The target was a bacterial VRR-NUC domain-containing protein, represented by this sequence: MRNFRLDDESGHQEALFEWAQYQLWHMPELEYMFHVPNGGKRDKATAVALKRQGVKAGVPDIVLPVPRDGYHGLYIELKAGKNKPTQNQKRWLKFLQEEGYYTAVCYGWQEAAKLIETYLLKTEIDAVIAELHKMEAEE

The starting design was a 73-residue minibinder: MKYILRPVDSETGKEIIKTPEFKELREEFLEEAEKNGVKKMLFPLITKDGILYVLIFYIFSGEVYVRIFRIEN

This is the structural model for those sequences.
Amino acid sequence: MRNFRLDDESGHQEALFEWAQYQLWHMPELEYMFHVPNGGKRDKATAVALKRQGVKAGVPDIVLPVPRDGYHGLYIELKAGKNKPTQNQKRWLKFLQEEGYYTAVCYGWQEAAKLIETYLLKTEIDAVIAELHKMEAEE
Amino acid sequence: MKYILRPVDSETGKEIIKTPEFKELREEFLEEAEKNGVKKMLFPLITKDGILYVLIFYIFSGEVYVRIFRIEN
């Protein structure tokens, strides 16, 4: 992996999506994971235009629109260091959770990667373990 | 007895998919998908080094994929 600036959220964001590229061979669902660019520094005319086009403060940074375990998809707010979610971010996370999405705040790209892997693979892993126990009991 | 499943890394995955044993299992899955509409199948695979893997073949967006886990006790 390349060196990333991990002292801010943008470096963690880049590291996470580079990690995802290396995982596509066995987690092809990650091709459909995307970043919501609803923040960042922009001139005022651009910010007004994007707001009129539906950009909203507080939408989580990362979306995986793949249902698992009864959830409709996964939303992650990615943080560097100990930055707390804003009130808008908390409002969005609460709404999404109530609507049946899996939501999380992850501190650093490695925590997010572990969560994503668990979200995508947990049901298959549990099913394989159950099958192995059945085979063990028959012997 | 507690089983631990660990996804293989990409280098290990590349080595497994080159084996004749993998190719035979892939063909078995494709045959079952064609004949019976099977969307997912699980196969054990033991390499000549004695390492046990589980292969899960599945269809995603009309394409065939595999997940490979190493099994540990």

The site joined two parts of the target. One was a helix bearing the nonpolar Leu121, Ile125, Val128, Ile129 and Leu132 alongside Glu124 and His133. The other was a loop and short helical stretch presenting Trp25, His26, Pro28, Glu29 and Tyr32. The binder covered both, mainly with its β-strands. All structures and binding effects described here were computed, not measured. Each round mutated the best design so far, called the parent.

Round 1 tested Leu5→Tyr in the binder's first strand, where leucine lay against the target's Ile125, Val128 and Ile129. The result was a predicted loss. The variant could not be placed reliably, so its contacts were unknown, but a long ring tipped with a hydroxyl may have suited this aliphatic patch poorly.

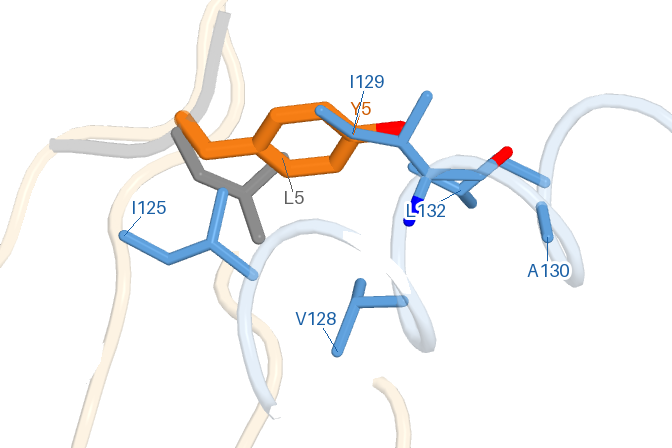
Leu5→Tyr near target Ile125, Val128, Ile129 and Leu132, with the variant laid onto the parent's pose (old side chain gray, new one orange, target residues blue). Only one of the repeated predictions is pictured each time, with dashes for its possible hydrogen bonds; the text follows the consensus of the predictions, so the two can differ.

Round 2 made Lys2→Asn at a binder loop position with no lasting target contact. The mutation was predicted to be harmless but no help, and the parent stayed. Asn2 was equally uninvolved, which probably explained the indifference. Elsewhere, binder Pro7 met target Leu121, while binder Ser10 left target Trp25.

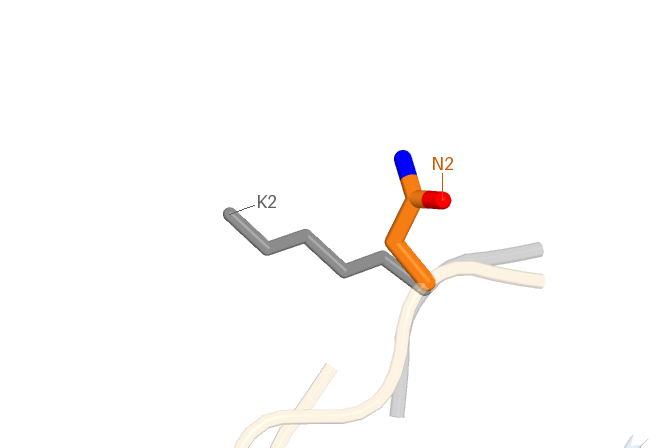
Lys2→Asn, with no target residue near enough to draw.

In round 3, Leu42→Trp replaced a second-strand residue that rested on the target's Val128. Predicted affinity increased, and the variant became the parent. Trp42 kept that contact, extended to the target's Glu131 and Leu132, and hydrogen-bonded to Glu131. An indole offers both a broad nonpolar face and an NH donor, which apparently outweighed the loss of contacts from binder Val8 to target Trp25 and from binder Ile71 to target Leu132.

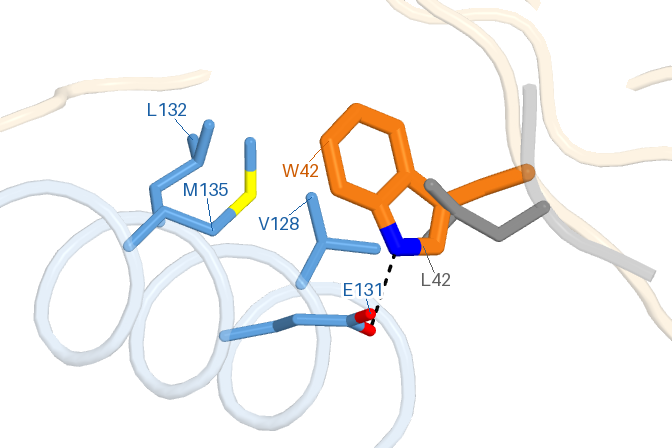
Leu42→Trp beside target Val128, Glu131, Leu132 and Met135.

Round 4 combined Lys2→His, Ile56→Lys and Phe60→Leu. Lys2 only grazed the target's His133. In the third strand, Ile56 touched target Glu124 and Val128, and Phe60 covered target Pro28, Glu29 and Tyr32. The calculation strongly disfavored the set, and it was dropped. No dependable pose emerged. Lysine may have brought charge into a partly nonpolar spot, or leucine may have covered less than the ring had, but the effects could not be separated.

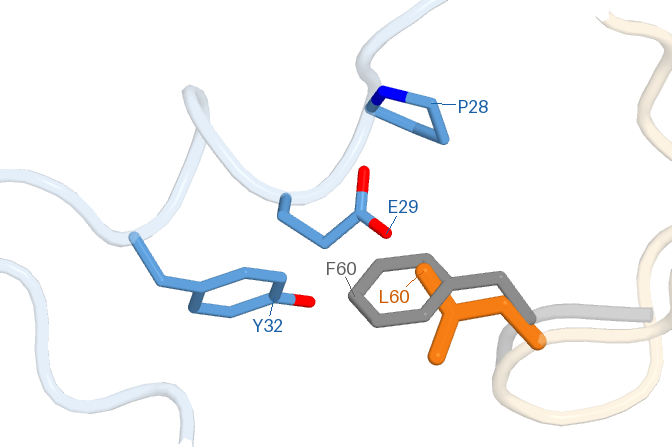
Phe60→Leu beside target Pro28, Glu29 and Tyr32.

Round 5 made Ile71→Val in the fourth strand, where isoleucine now only brushed the target's Leu132. A large predicted gain followed, and the mutation was kept. Valine, smaller by one carbon, had no persistent contact with the target, so the contacts did not explain the gain.

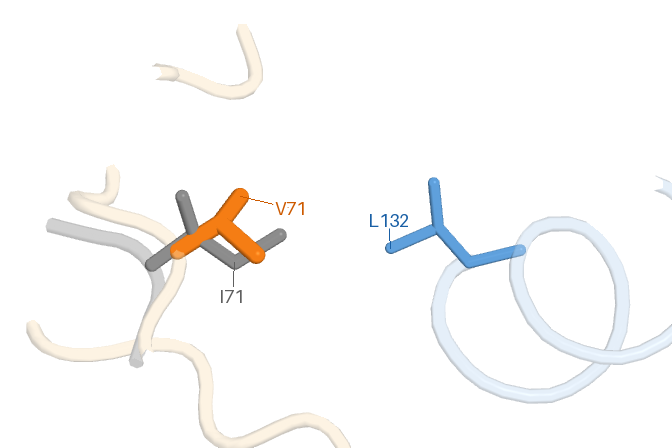
Ile71→Val near target Leu132.

Round 6 tested Tyr3→Ala in the binder's N-terminal loop. The tyrosine lay across the target's Ile129, Leu132 and His133 and hydrogen-bonded to its Glu136. The modelled interaction got weaker, and tyrosine stayed. Ala3 made only a backbone hydrogen bond to His133, suggesting that the ring's coverage of this end of the helix had mattered.

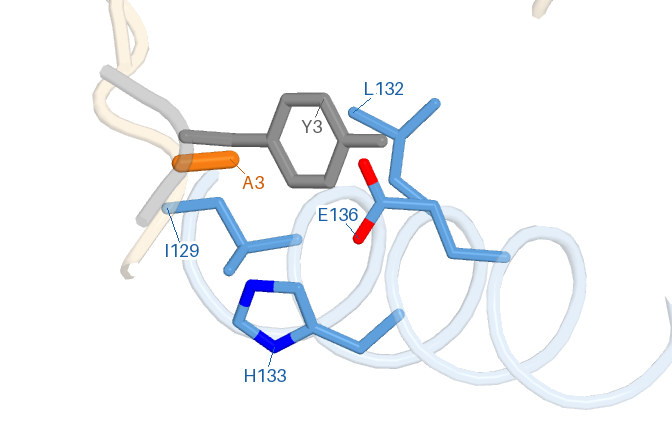
Tyr3→Ala beside target Ile129, Leu132, His133 and Glu136.

Round 7 replaced the same tyrosine, with the same contacts, through Tyr3→Asp. Predicted affinity decreased, leaving the parent unchanged. Asp3 touched and hydrogen-bonded to the target's His133 but brought negative charge close to its Glu136, and binder Met1 lost its backbone hydrogen bond to His133. Repulsion may have contributed, although the common thread with alanine was the loss of packing against target Ile129 and Leu132 and of the bond to Glu136.

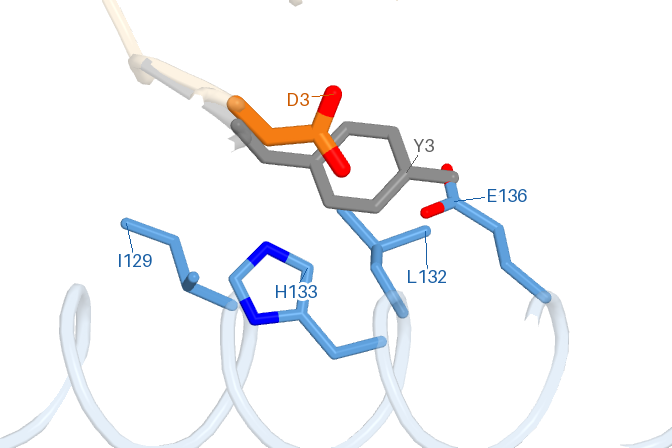
Tyr3→Asp with target Ile129, Leu132, His133 and Glu136.

In round 8, Phe69→Tyr added a hydroxyl to a fourth-strand ring that sat on the target's Ile125. The mutation was predicted to be helpful and was carried forward. Tyr69 retained Ile125 and also reached target His26, while binder Tyr58 eased away from target Pro28. A ring with a polar tip plausibly suited this border between the nonpolar helix face and the more polar loop.

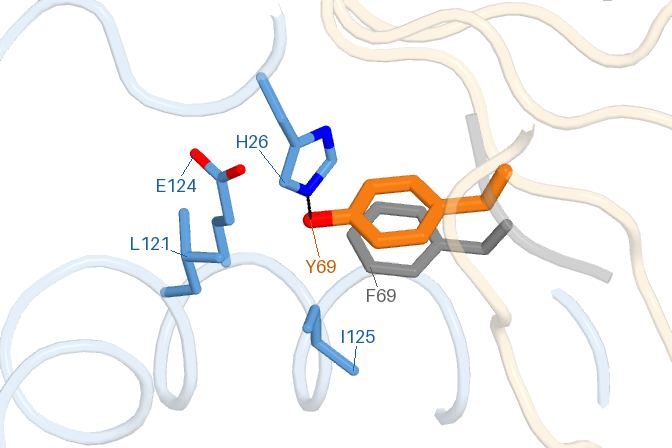
Phe69→Tyr among target His26, Leu121, Glu124 and Ile125.

Round 9 brought together Ser10→Leu, Glu27→Ala and Tyr58→Phe. Ser10, in the binder's first helix, was again touching target Trp25, and Glu27, in its second helix, had no regular target partner. Tyr58, in the third strand, skimmed target His26, Pro28 and Glu29. The calculation favored the combination, and all three entered the parent. Leu10 lay against Trp25, Phe58 settled on Pro28, and Ala27 remained off the interface. Better nonpolar packing on those target rings was a likely reason, though no single mutation could be credited.

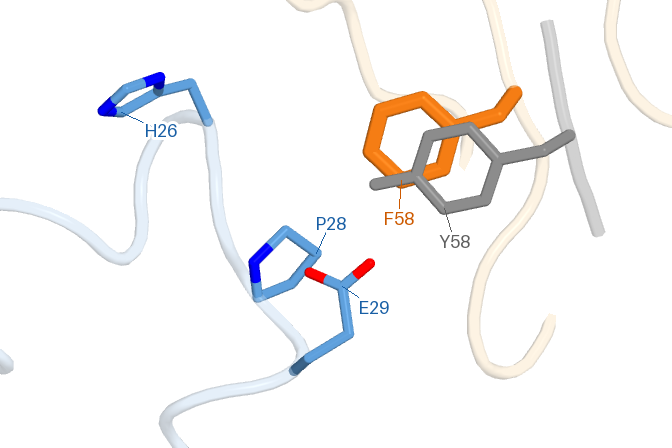
Tyr58→Phe beside target His26, Pro28 and Glu29.

Round 10 tested Leu5→Phe, Ser61→Arg and Val66→Leu. Leu5 still met target Ile125, Val128 and Ile129. Ser61, in a loop, made glancing contact with target Tyr32, as did fourth-strand Val66 with target Trp25 and His26. Predicted affinity was about unchanged, and the set was not kept. Phe5 added target Leu132, Arg61 lay against Tyr32 and hydrogen-bonded to it, and Leu66 remained marginal. Binder Tyr3 gained packing with target Glu136, while binder Ile56 lost target Val128. Gains and costs may have cancelled. That a ring was tolerated at position 5 here hinted that tyrosine's hydroxyl had been the difficulty in round 1, although the backgrounds differed.

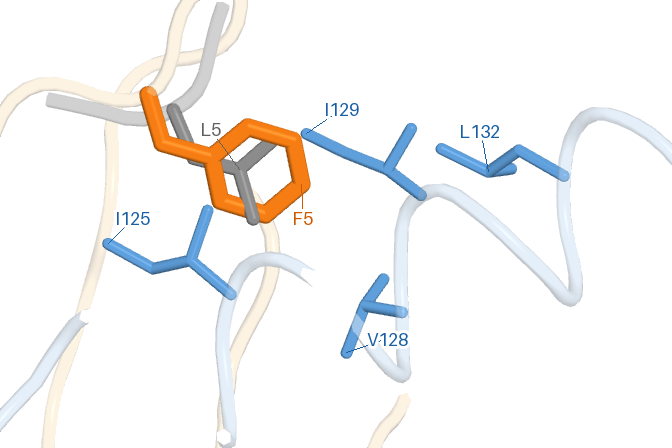
Leu5→Phe beside target Ile125, Val128, Ile129 and Leu132.

Round 11 combined Leu10→Phe, Ile56→Leu and Arg67→Leu. Leu10 touched target Trp25, and Ile56 touched target Glu124 and Val128. Arg67, in the fourth strand, ran along the target's His26, Leu121 and Glu124, hydrogen-bonded to the His26 backbone, and formed salt bridges with Glu29 and Glu124, despite the target's Arg68 nearby. The predicted loss was large, and the parent stood. The binder took a different pose, with Leu56 and Leu67 both on target Trp25 and His26, and Phe10 without a stable partner. Losing the arginine's polar anchoring could have allowed the shift, but the three mutations were confounded.

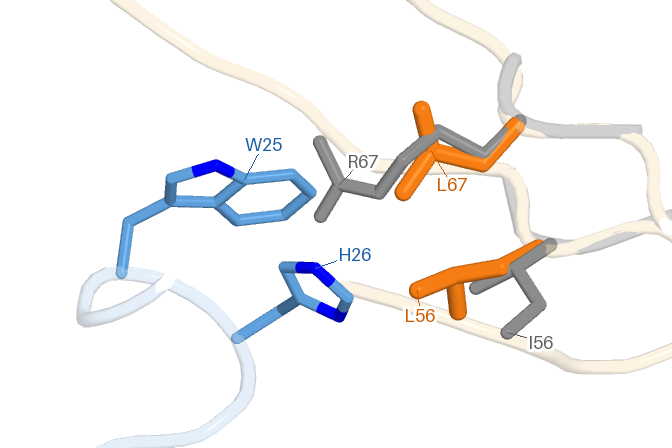
Arg67→Leu and Ile56→Leu near target Trp25 and His26, with the parent laid onto the new pose.

Round 12 made Lys40→Phe, Val54→Gln and Phe58→Tyr. Second-strand Lys40 formed a salt bridge with target Glu124, while third-strand Val54 and Phe58 rested on target Val128 and Pro28, respectively. The modelled interaction got much weaker, and none was retained. Gln54 and Tyr58 kept their predecessors' partners, but Phe40 found none. Binder Trp42 also lost its hydrogen bond to target Glu131 and the packing it had by then with Leu132 and Met135. The missing salt bridge, an amide against a nonpolar surface and the disturbed tryptophan could each have contributed.

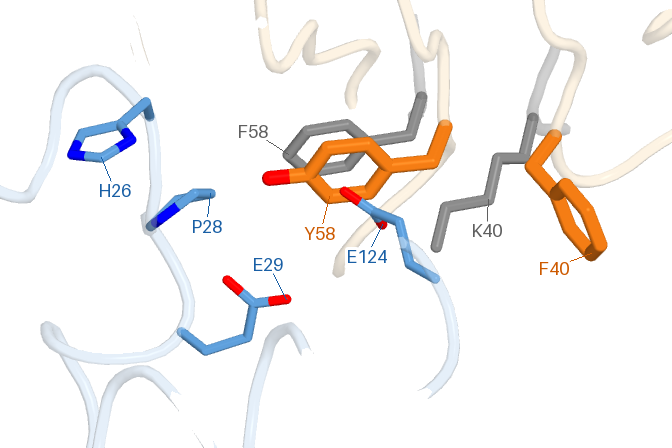
Phe58→Tyr and Lys40→Phe with target His26, Pro28, Glu29 and Glu124.

Round 13 made Arg67→Leu alone, replacing the side chain that linked the target's Glu29, Glu124 and His26 backbone. It was predicted to be very harmful and was discarded. Leu67 touched only His26, binder Leu10 came away from target Trp25, and binder Ile56 from target Glu124. This mutation was thus enough for a large predicted loss without its companions from round 11, probably because leucine could neither pair with carboxylates nor donate a side-chain hydrogen bond.

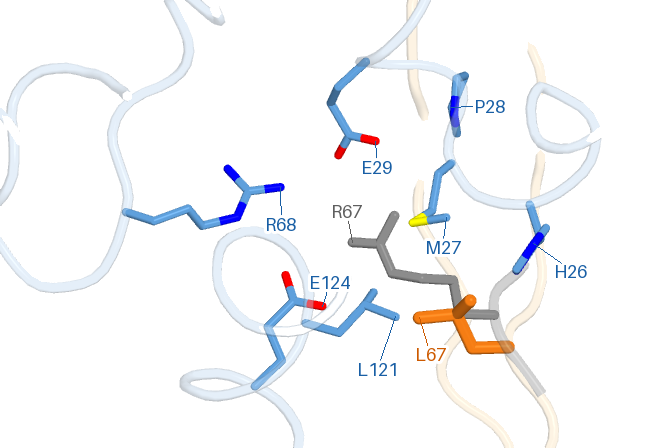
Arg67→Leu among target His26, Glu29, Arg68, Leu121 and Glu124.

In round 14, Tyr69→Leu replaced a ring that, in the current parent, lay on target Ile125 and hydrogen-bonded to target Glu124. The calculation showed no clear preference, so tyrosine remained. Leu69 kept Ile125 without the hydrogen bond. Binder Pro7 and Ile68 picked up target Glu117 and Trp25, respectively, while binder Arg67 lost its packing against target His26. Either the hydrogen bond was worth little or the new contacts made up for it.

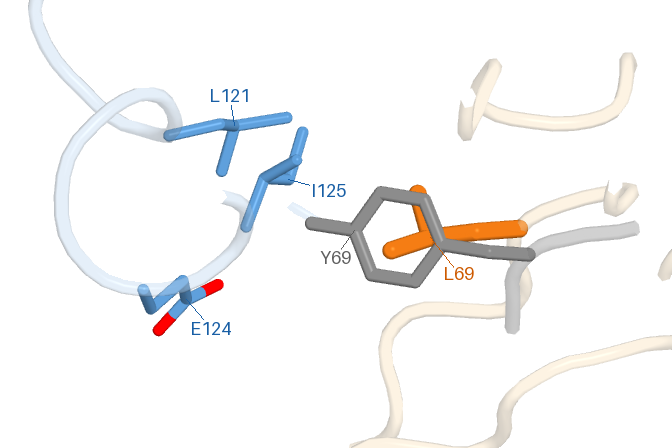
Tyr69→Leu beside target Leu121, Glu124 and Ile125.

Round 15 tested Arg67→Lys, exchanging one positive side chain for another where the binder engaged the target's His26, Glu29, Leu121 and Glu124. Predicted affinity decreased sharply, and arginine stayed. Lys67 still touched Leu121 and paired with Glu124, but it lost Glu29 and His26. Taken with the leucine result, this suggested that the position needed more than charge or bulk. Arginine's flat guanidinium group can donate hydrogen bonds across a wider span than lysine's amine, and so could join both parts of the site.

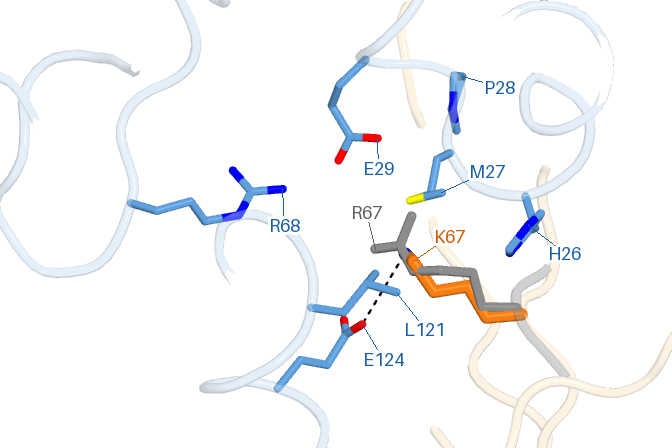
Arg67→Lys among target His26, Glu29, Arg68, Leu121 and Glu124.

Round 16 made Glu32→Met in the binder's second helix, at a position lacking any consistent target contact. There was no appreciable predicted gain or loss, and the parent was retained. Met32 likewise stayed clear of the target, which presumably made the change of charge unimportant.

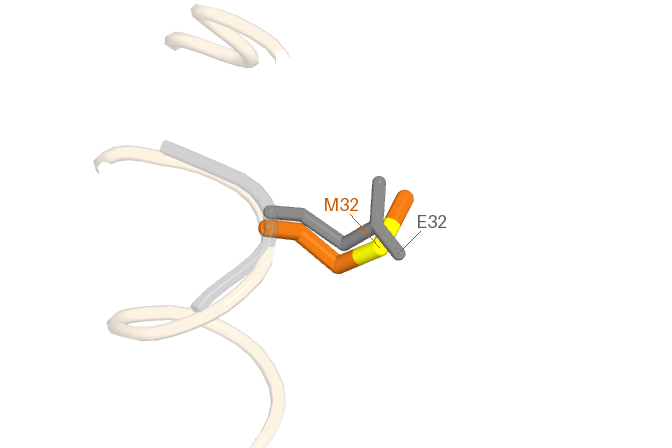
Glu32→Met, with no target residue close enough to show.

The best design overall came from round 9 and showed a large predicted gain over the start, with a confidently modelled interface. It carried Ser10→Leu, Glu27→Ala, Leu42→Trp, Tyr58→Phe, Phe69→Tyr and Ile71→Val.

Its sequence was: MKYILRPVDLETGKEIIKTPEFKELRAEFLEEAEKNGVKKMWFPLITKDGILYVLIFFIFSGEVYVRIYRVEN

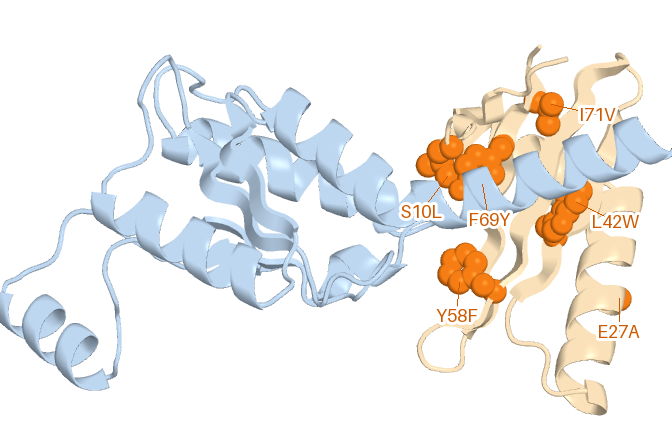
The whole final complex, with the target pale blue, the binder pale orange and the side chains that differ from the start as orange spheres.

The predictions favored a binder with a polar anchor between two largely nonpolar patches. The anchor was arginine at binder position 67, spanning the target's Glu29, Glu124 and His26 backbone, with binder Lys40 also pairing with Glu124. Along the target helix, they favored large aromatics able to hydrogen-bond: tryptophan at binder position 42 over Val128, Glu131, Leu132 and Met135, and tyrosine at position 3 over Ile129, Leu132 and His133. The binder's Leu5, Val54 and Ile56 supplied aliphatic packing alongside. Position 69, on target Ile125, preferred tyrosine to phenylalanine but accepted leucine, and position 71 strongly preferred valine to isoleucine for no evident reason.

On the other patch, the favored design set binder Leu10 against target Trp25, and binder Phe58, Phe60 and Tyr65 around target Pro28, although their individual worth was not isolated. The calculations argued against leucine or even lysine at binder position 67, alanine or aspartate at 3, and tyrosine at 5. With less certainty, since these came in combinations, they also discouraged polar side chains at 54 and 56 and the removal of Lys40 or Phe60.